# Antibody Fv substitutions against Cas2

The target is the bacterial CRISPR-associated endoribonuclease Cas2.

Target sequence: MWMLVMFDLPVDTDENRKAANDFRHDLLDFGFERCQYSVYLRFCEGREQADTWTRRVQAVLPPGGKVYCLYFTDKQYEGIVRFERRQRRKKVKNPDQYQLF

Starting heavy and light chains, each numbered sequentially: VH: DVQLQESGPSLVKPSQTLSLTCSVTGDSVSNGLWSWIRKFPGNRLEYMGYVTYGRPPIYNPSLKSRISITRDTSKNQYYLDLNSVTTEDTATYYCANTLLGYWGQGTLVTVSA VL: DIVLTQSPATLSVTPGNSVSLSCRASQSVKNLLHWYQQKSHESPRLLIKFASRSASGIPSRFSGSGSGTDFTLSINSVETEDFGMYFCQQFLSDPFTFGGGTKLEIK

Modelled complex:
Amino acid sequence: MWMLVMFDLPVDTDENRKAANDFRHDLLDFGFERCQYSVYLRFCEGREQADTWTRRVQAVLPPGGKVYCLYFTDKQYEGIVRFERRQRRKKVKNPDQYQLF
Amino acid sequence: DVQLQESGPSLVKPSQTLSLTCSVTGDSVSNGLWSWIRKFPGNRLEYMGYVTYGRPPIYNPSLKSRISITRDTSKNQYYLDLNSVTTEDTATYYCANTLLGYWGQGTLVTVSA
Amino acid sequence: DIVLTQSPATLSVTPGNSVSLSCRASQSVKNLLHWYQQKSHESPRLLIKFASRSASGIPSRFSGSGSGTDFTLSINSVETEDFGMYFCQQFLSDPFTFGGGTKLEIK
């Protein structure tokens, strides 16, 4: 199972910029990887682990903006179609064996 | 700019329920993770439990039959109820979000006959 | 429950010297470990996030290292204001747990 976190955070003050930057660093430290700007992705070994990571994201939410958590099955993740520079890329692959993050 | 403030009794009799309030300013209790921690004599810290949005509270198993953590989003407060207290529950009680480093000032609660 | 064992229980140091405080977890907590300072009559203060990332406003003499089960808080050139209690906290697994603490005191 895959967990995606995407967000739109205010950056209009120094305080808000720091909160947004801290949130991005917190996501990286939780083992999320940046997929695109303000879009982060993590593999979870099942619903219970996804639920745990959701609680951890809730714990470090910045005071403003919007944060969405989306969940995909491995089959849905493998079905993601990617384009770079208007060229279709190869399919993404779920972790082989138990990759630990 | 986030501030937490504990309030409630400083003295509770054995077998009664300890009830504390945390008032939060600068952030909303409807989001995030809001917890209770206690510090016993001798500097031991215990994480008692927490509430988050849209999920059941998480309690320390050592307290699970006695503890309740609830919130009131209209008052921007959250609460601790600890049932059937004994003298071993004498501690300084903190409300906190320990992942962001927000802490109240703490309130000493003494359980004594 | 994940047990965090801090050592030493008490550490006596002359100001200006450097020290290292240890926190060992009973099982891997990855990098999901914070370090706290608590001085007498104060609330805990977050020093180090995620084992190694300095919290906002923390002096550069504080640093953290380690991952998995073994973690270290280092204080370079200890100042008199640094004396007090130091705790590690894990947040990988519920319930969250604290270490027993290390008291840093003047030698």
């Amino acid at each position: 199972m895959w967990m995606l976190v995407m967000f739109d955070l205010p950056v209009d003050t120094d305080e808000n910029r720091k909160a947004a930057n801290d949130f991005r660093h917190d996501l990286l430290d939780f083992g999320f990887e940046r997929c695109q700007y303000s879009v982060y992705l993590r593999f979870c070994e099942g619903r219970e682990q996804a639920d745990t990571w959701t609680r951890r994201v809730q714990a470090v939410l910045p005071p403003g903006g919007k944060v969405y958590c989306l969940y995909f099955t491995d089959k849905q993740y493998e079905g993601i179609v990617r384009f770079e520079r208007r060229q279709r890329r190869k399919k993404v692959k779920n972790p082989d064996q138990y990759q630990l993050f | 700019d986030v501030q937490l403030q504990e309030s409630g009794p400083s003295l509770v009799k054995p077998s009664q329920t300890l009830s504390l309030t945390c008032s939060v300013t600068g952030d909303s209790v409807s989001n995030g993770l809001w917890s209770w921690i206690r510090k016993f004599p001798g500097n031991r810290l215990e994480y008692m439990g927490y509430v988050t949005y849209g999920r059941p509270p998480i309690y320390n198993p050592s307290l699970k039959s006695r503890i309740s953590i609830t919130r009131d989003t209209s008052k921007n407060q959250y609460y601790l109820d600890l049932n059937s207290v004994t003298t071993e529950d004498t501690a300084t009680y903190y409300c906190a979000n320990t992942l962001l480093g927000y802490w109240g000032q703490g309130t000493l609660v003494t359980v004594s006959a | 429950d994940i047990v965090l064992t801090q050592s030493p229980a008490t550490l006596s140091v002359t100001p200006g010297n450097s020290v290292s405080l240890s926190c060992r977890a009973s099982q891997s907590v990855k990098n999901l470990l914070h370090w706290y300072q608590q001085k007498s009559h104060e609330s805990p203060r977050l020093l180090i996030k995620f084992a190694s990332r300095s919290a906002s406003g923390i002096p550069s003499r504080f640093s953290g290292s380690g991952s998995g089960t073994d973690f270290t808080l280092s204080i370079n050139s200890v100042e008199t204001e640094d004396f007090g209690m130091y705790f590690c906290q894990q947040f990988l697994s519920d319930p969250f747990t604290f270490g027993g603490g290390t008291k840093l005191e003047i030698k």

All structures and binding effects here are predicted by computation, and none is measured.

Variant 1. The substitution is heavy Tyr53 to Lys in CDR-H2, where the tyrosine's backbone hydrogen-bonds to target Gln58. By the model, this variant is far less likely to bind, so the starting design remains the reference. No reliable pose emerges. Possibly another positive charge is unwelcome while heavy Arg55 already sits near target Arg55.

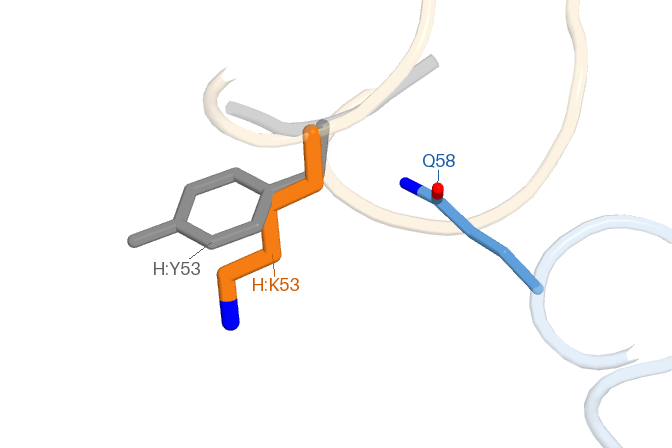
Heavy Tyr53 to Lys near target Gln58, with the old side chain gray, the new one orange and target residues blue. The close-ups each come from a single predicted structure, whose polar contacts are dashed; the discussion ignores those that don't recur across predictions.

Variant 2. Two CDR-H2 residues change: heavy Thr52 to Val and heavy Arg55 to Phe. The threonine grazes target Gln58, while the arginine pairs with target Asp51 and lies against Thr54 and the like-charged Arg55. The pair is predicted to be advantageous and becomes the reference. Valine packs against target Arg55 and Gln58, and phenylalanine covers Asp51, Thr54 and Arg55. Added packing and relief of repulsion probably outweigh the lost salt bridge, though the credit cannot be divided.

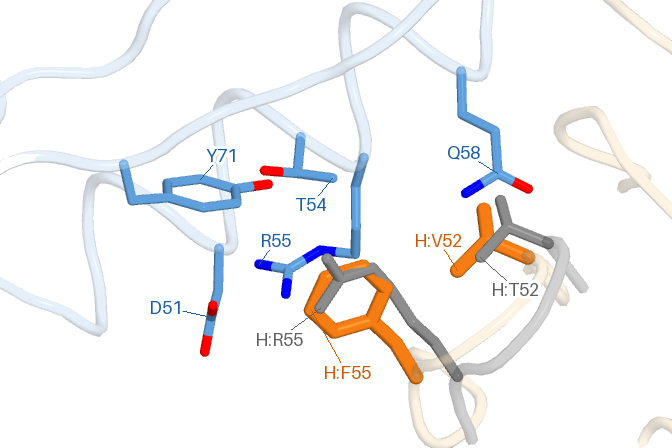
Heavy Thr52 to Val and Arg55 to Phe, with target Asp51, Thr54, Arg55, Gln58 and Tyr71.

Variant 3. Heavy Leu99 to Val in CDR-H3 comes with light Ser56 to Ala in CDR-L2. The leucine rests on target Ala59 and Val60, and the serine brushes target Lys18. Together they are predicted to be damaging and are dropped. Valine hardly reaches the leucine's partners, and alanine makes no lasting contact. Thinner hydrophobic packing is a plausible cause, but neither substitution is tested alone.

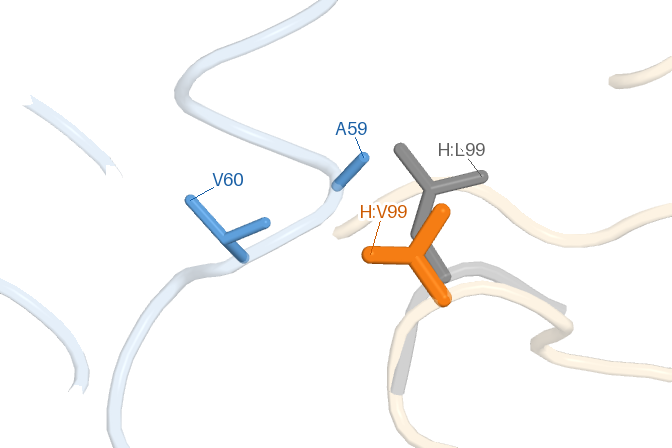
Heavy Leu99 to Val beside target Ala59 and Val60.

Variant 4. Heavy Phe55 to Asn replaces the ring covering target Asp51, Thr54 and Arg55. The model rates this less likely to bind, and phenylalanine stays. Asparagine packs only against target Arg55, and heavy Gly32 loses a backbone hydrogen bond to target Gln58. A small polar side chain apparently covers too little of this helix.

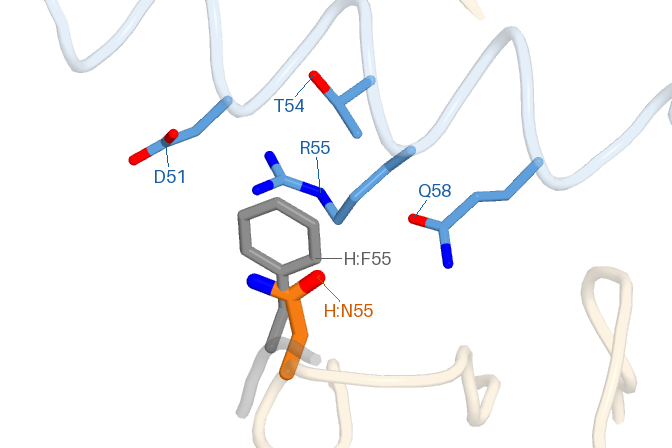
Heavy Phe55 to Asn, with target Asp51, Thr54, Arg55 and Gln58.

Variant 5. Heavy Tyr53 to Lys returns, now alongside heavy Val52 and Phe55, again at the residue whose backbone bonds to target Gln58. Here it is predicted to be advantageous, giving a new reference. The backbone bond survives and heavy Asp27 gains packing on target Pro63, although a few other contacts fade. Lysine may be acceptable now that heavy Arg55 is gone, but its own contacts do not explain the gain.

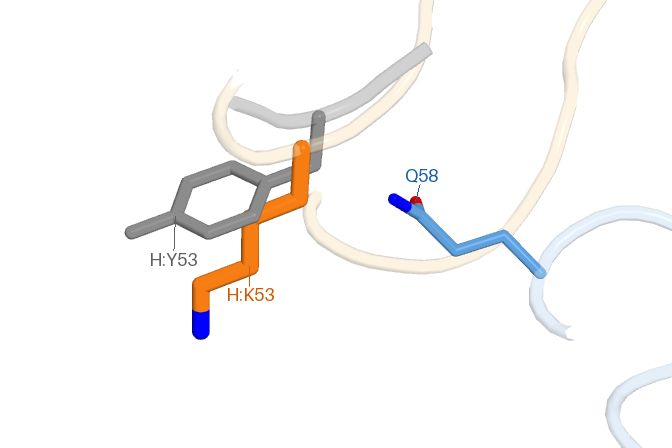
Heavy Tyr53 to Lys next to target Gln58.

Variant 6. This combines heavy Leu100 to Ile in CDR-H3 with light Arg53 to Leu in CDR-L2. The leucine sits on target Val60. The arginine lies against target His25, bonds to its backbone and forms salt bridges with Asp26 and Asp29. Binding is far less likely by the model, and both are discarded. No dependable pose is found. Losing the charge facing two aspartates is the natural suspect, though isoleucine's different branching could contribute.

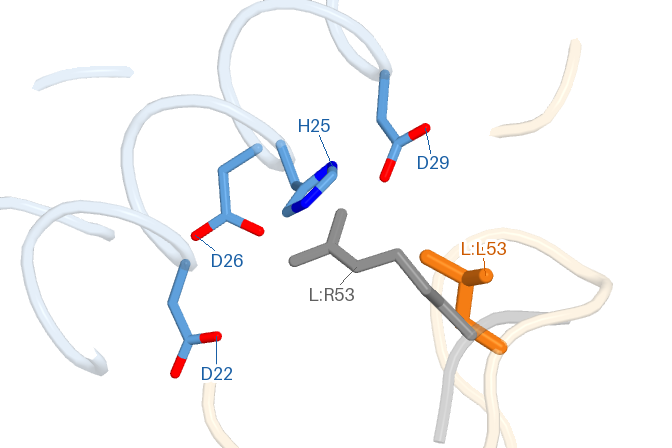
Light Arg53 to Leu, with target Asp22, His25, Asp26 and Asp29.

Variant 7. Heavy Ile58 to Phe alters a CDR-H2 residue that only skims target Arg55. The model finds this variant more likely to bind, so it becomes the reference. Phenylalanine has no consistent target contact, and a salt bridge from light Asp94 to target Arg55 disappears. The contacts leave the improvement unexplained.

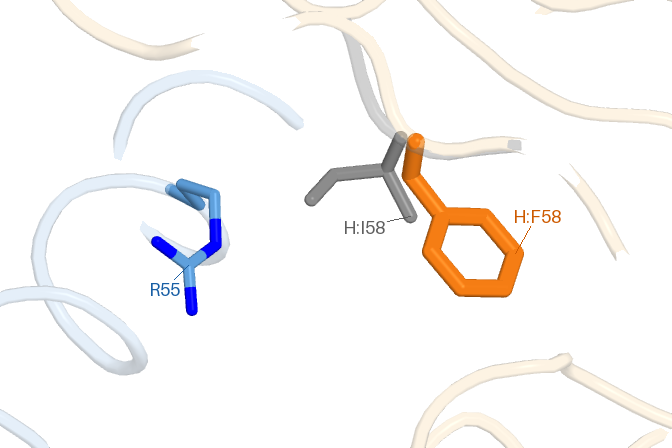
Heavy Ile58 to Phe near target Arg55.

Variant 8. Heavy Phe55 to Trp enlarges the ring lying across target Asp51, Thr54 and Arg55. The substitution is predicted to be strongly damaging and is not kept. Tryptophan retains those partners and adds a hydrogen bond to target Gln58, but heavy Tyr50 comes off target Arg55 and heavy Asp27 off target Pro63. The extra bulk probably disturbs how the other residues sit.

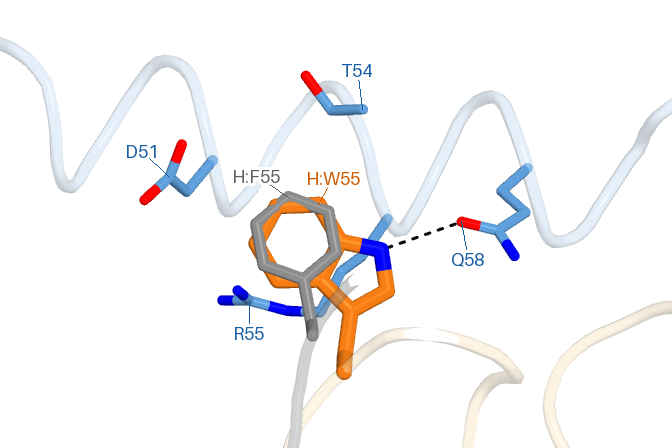
Heavy Phe55 to Trp, with target Asp51, Thr54, Arg55 and Gln58.

Variant 9. Light Phe50 to His in CDR-L2 accompanies light Asp94 to Asn in CDR-L3. The phenylalanine packs against target Asp26, Asp29 and Phe30, and the aspartate pairs with target Arg56. The result is much less likely to bind, by the model, and the reference stands. Histidine keeps the packing partners and hydrogen-bonds to target Asp29, but asparagine loses steady contact and light Arg53 loses its bond to target His25. The missing salt bridge and the more polar ring could both matter.

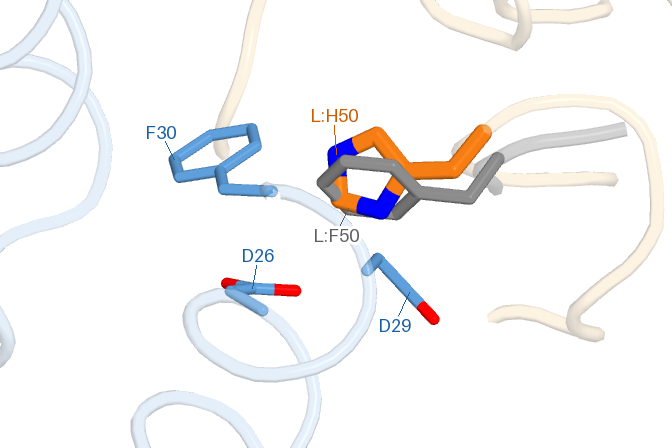
Light Phe50 to His beside target Asp26, Asp29 and Phe30.

Variant 10. Heavy Gly26 to Phe adds a ring in CDR-H1, where glycine just brushes target Pro63. It is predicted to be tolerated, with no clear change, and is not carried forward. Phenylalanine touches the proline only faintly too, suggesting that this position lies at the interface's edge.

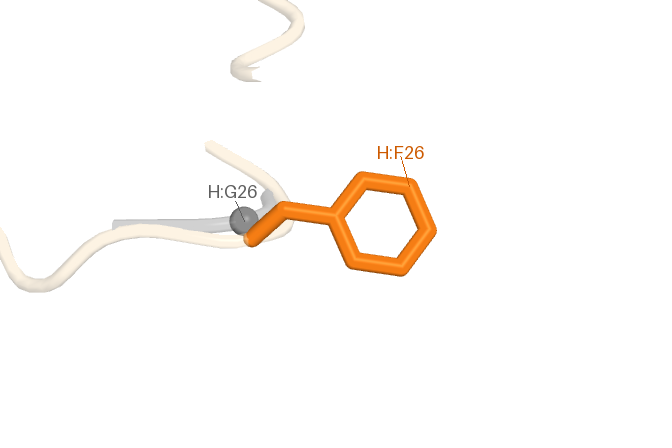
Heavy Gly26 to Phe, with no target residue near enough to draw.

Variant 11. The substitutions are heavy Leu99 to Glu, at the contact with target Ala59 and Val60, and light Arg53 to Asn, at the contact with target His25, Asp26 and Asp29. Their combination is predicted to be severely damaging, so both are dropped. Glutamate packs only on target Ala59, and asparagine manages just a hydrogen bond to target Asp29. Putting charge on a nonpolar patch and removing it from an acidic one may each carry a cost.

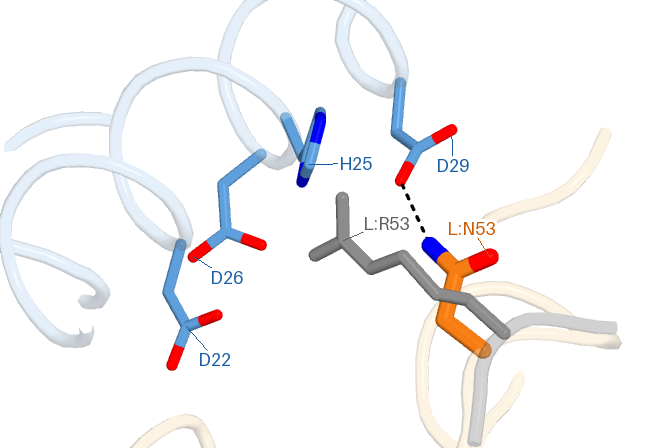
Light Arg53 to Asn, with target Asp22, His25, Asp26 and Asp29.

Variant 12. Light Phe96 to Glu replaces a CDR-L3 ring that rests against target Arg56. The model makes binding far less likely, and the reference is unchanged. Glutamate forms a salt bridge with that arginine, but the pose shifts and heavy-chain contacts rearrange. A charge pair seems a poor replacement for the ring's packing, perhaps because light Asp94 already supplies one.

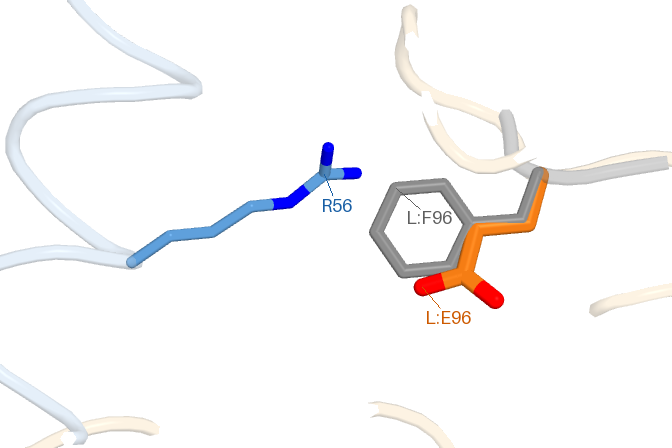
Light Phe96 to Glu at target Arg56, with the earlier binder overlaid on the variant's pose.

Variant 13. Light Phe50 to Leu changes the residue against target Asp26, Asp29 and Phe30, this time alone. It is predicted to be highly damaging, and phenylalanine stays. Leucine touches the same residues, yet light Arg53 stops packing on target Asp26 and heavy Asp27 leaves target Pro63. Hydrophobicity alone appears insufficient, and the broad, flat ring may also support the neighboring arginine.

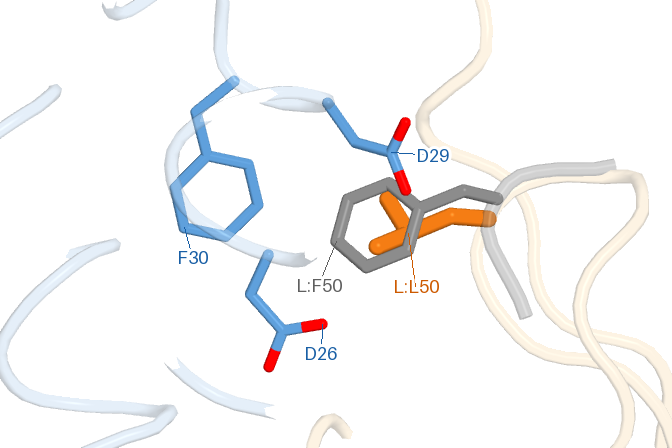
Light Phe50 to Leu, with target Asp26, Asp29 and Phe30.

Variant 14. Light Asp94 to Tyr swaps out the acid paired with target Arg56. This variant is less likely to bind, by the model, and is set aside. Tyrosine finds no stable contact, and packing is lost between heavy Val52 and target Arg55 and between heavy Leu99 and target Ala59. Together with variant 9, this suggests that the negative charge matters.

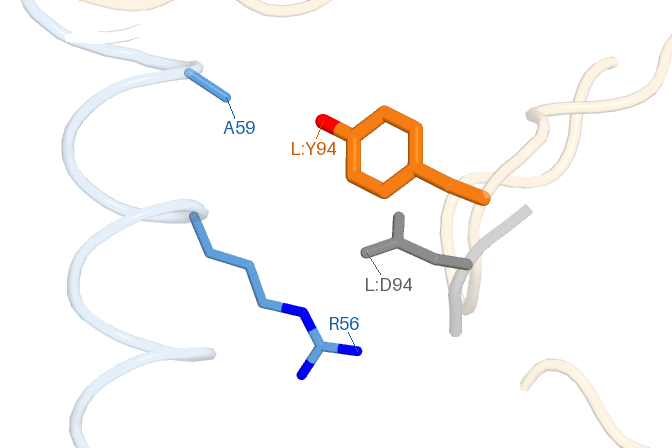
Light Asp94 to Tyr near target Arg56 and Ala59.

Variant 15. Heavy Asn31 to Thr in CDR-H1 is paired with light Ser56 to Glu. The asparagine grazes target Gln58 and Leu61, and the serine grazes target Lys18. The pair is predicted to be tolerated, scarcely differing from the reference, which stays. Threonine remains marginal, while glutamate packs against target Lys18 and forms a salt bridge with it. That peripheral pairing may be worth little, or be offset as light Arg53 loses packing on target Asp26.

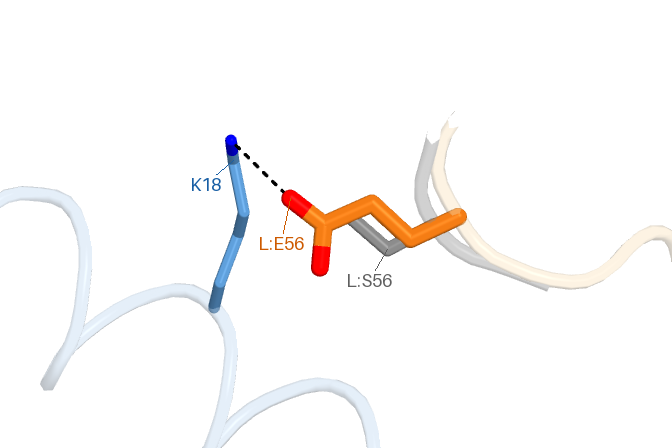
Light Ser56 to Glu beside target Lys18.

Variant 16. Light Arg53 to His changes only the residue engaging target His25, Asp26 and Asp29. The substitution is predicted to be damaging and is not adopted. Histidine offers just a hydrogen bond to target Asp29. Shorter and mostly neutral, it probably cannot replace arginine's reach and charge, consistent with variants 6 and 11.

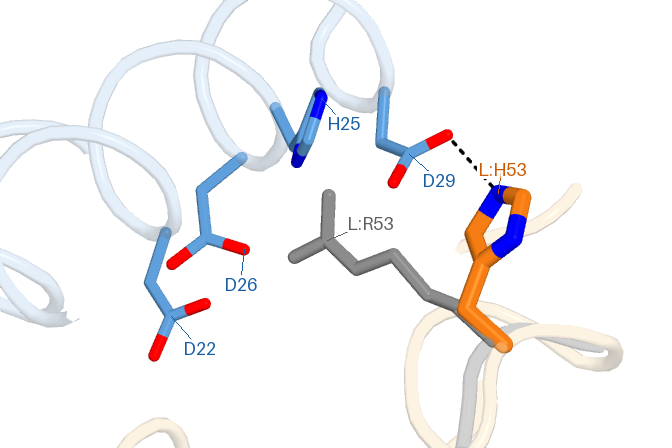
Light Arg53 to His, with target Asp22, His25, Asp26 and Asp29.

The best design is variant 7, which the model finds far more likely to bind than the start. It carries heavy Thr52 to Val, Tyr53 to Lys, Arg55 to Phe and Ile58 to Phe, all in CDR-H2, and its predicted interface is confident.

Final sequences: VH: DVQLQESGPSLVKPSQTLSLTCSVTGDSVSNGLWSWIRKFPGNRLEYMGYVVKGFPPFYNPSLKSRISITRDTSKNQYYLDLNSVTTEDTATYYCANTLLGYWGQGTLVTVSA VL: DIVLTQSPATLSVTPGNSVSLSCRASQSVKNLLHWYQQKSHESPRLLIKFASRSASGIPSRFSGSGSGTDFTLSINSVETEDFGMYFCQQFLSDPFTFGGGTKLEIK

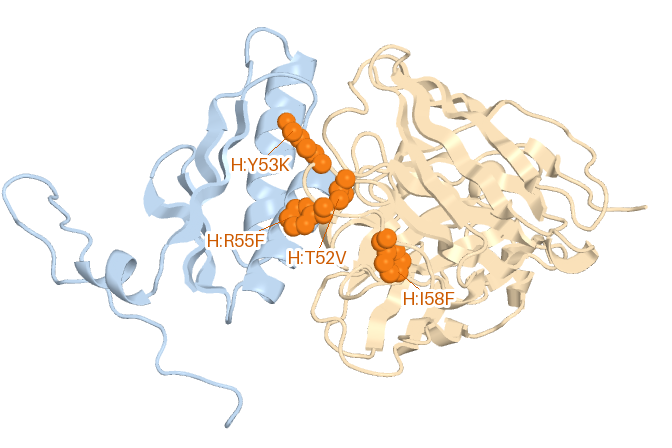
The final complex, with the target pale blue, the binder pale orange and side chains that differ from the start as orange spheres.

The predictions favor a binder that covers two target helices. Against target His25 to Phe30, they favor a long positive side chain at light Arg53 for the aspartates, beside a nonpolar aromatic ring at light Phe50. Target Arg56 is best met by both an acid, light Asp94, and a ring, light Phe96. Over target Asp51, Thr54 and Arg55, heavy Phe55 fares better than smaller Asn or larger Trp, with heavy Val52 packing alongside. Heavy Leu99 and Leu100 suit nonpolar target Ala59 and Val60, although both were changed only in pairs.

Heavy Lys53 is favored only after the neighboring substitutions, and heavy Phe58 is favored for reasons the contacts do not show. The predictions argue against crowding positive charge near target Arg55, neutralizing light Arg53 or Asp94, and trading well-fitted packing for an extra hydrogen bond or salt bridge. The substitutions tried at the edges, near target Lys18 and Pro63, bring no predicted gain.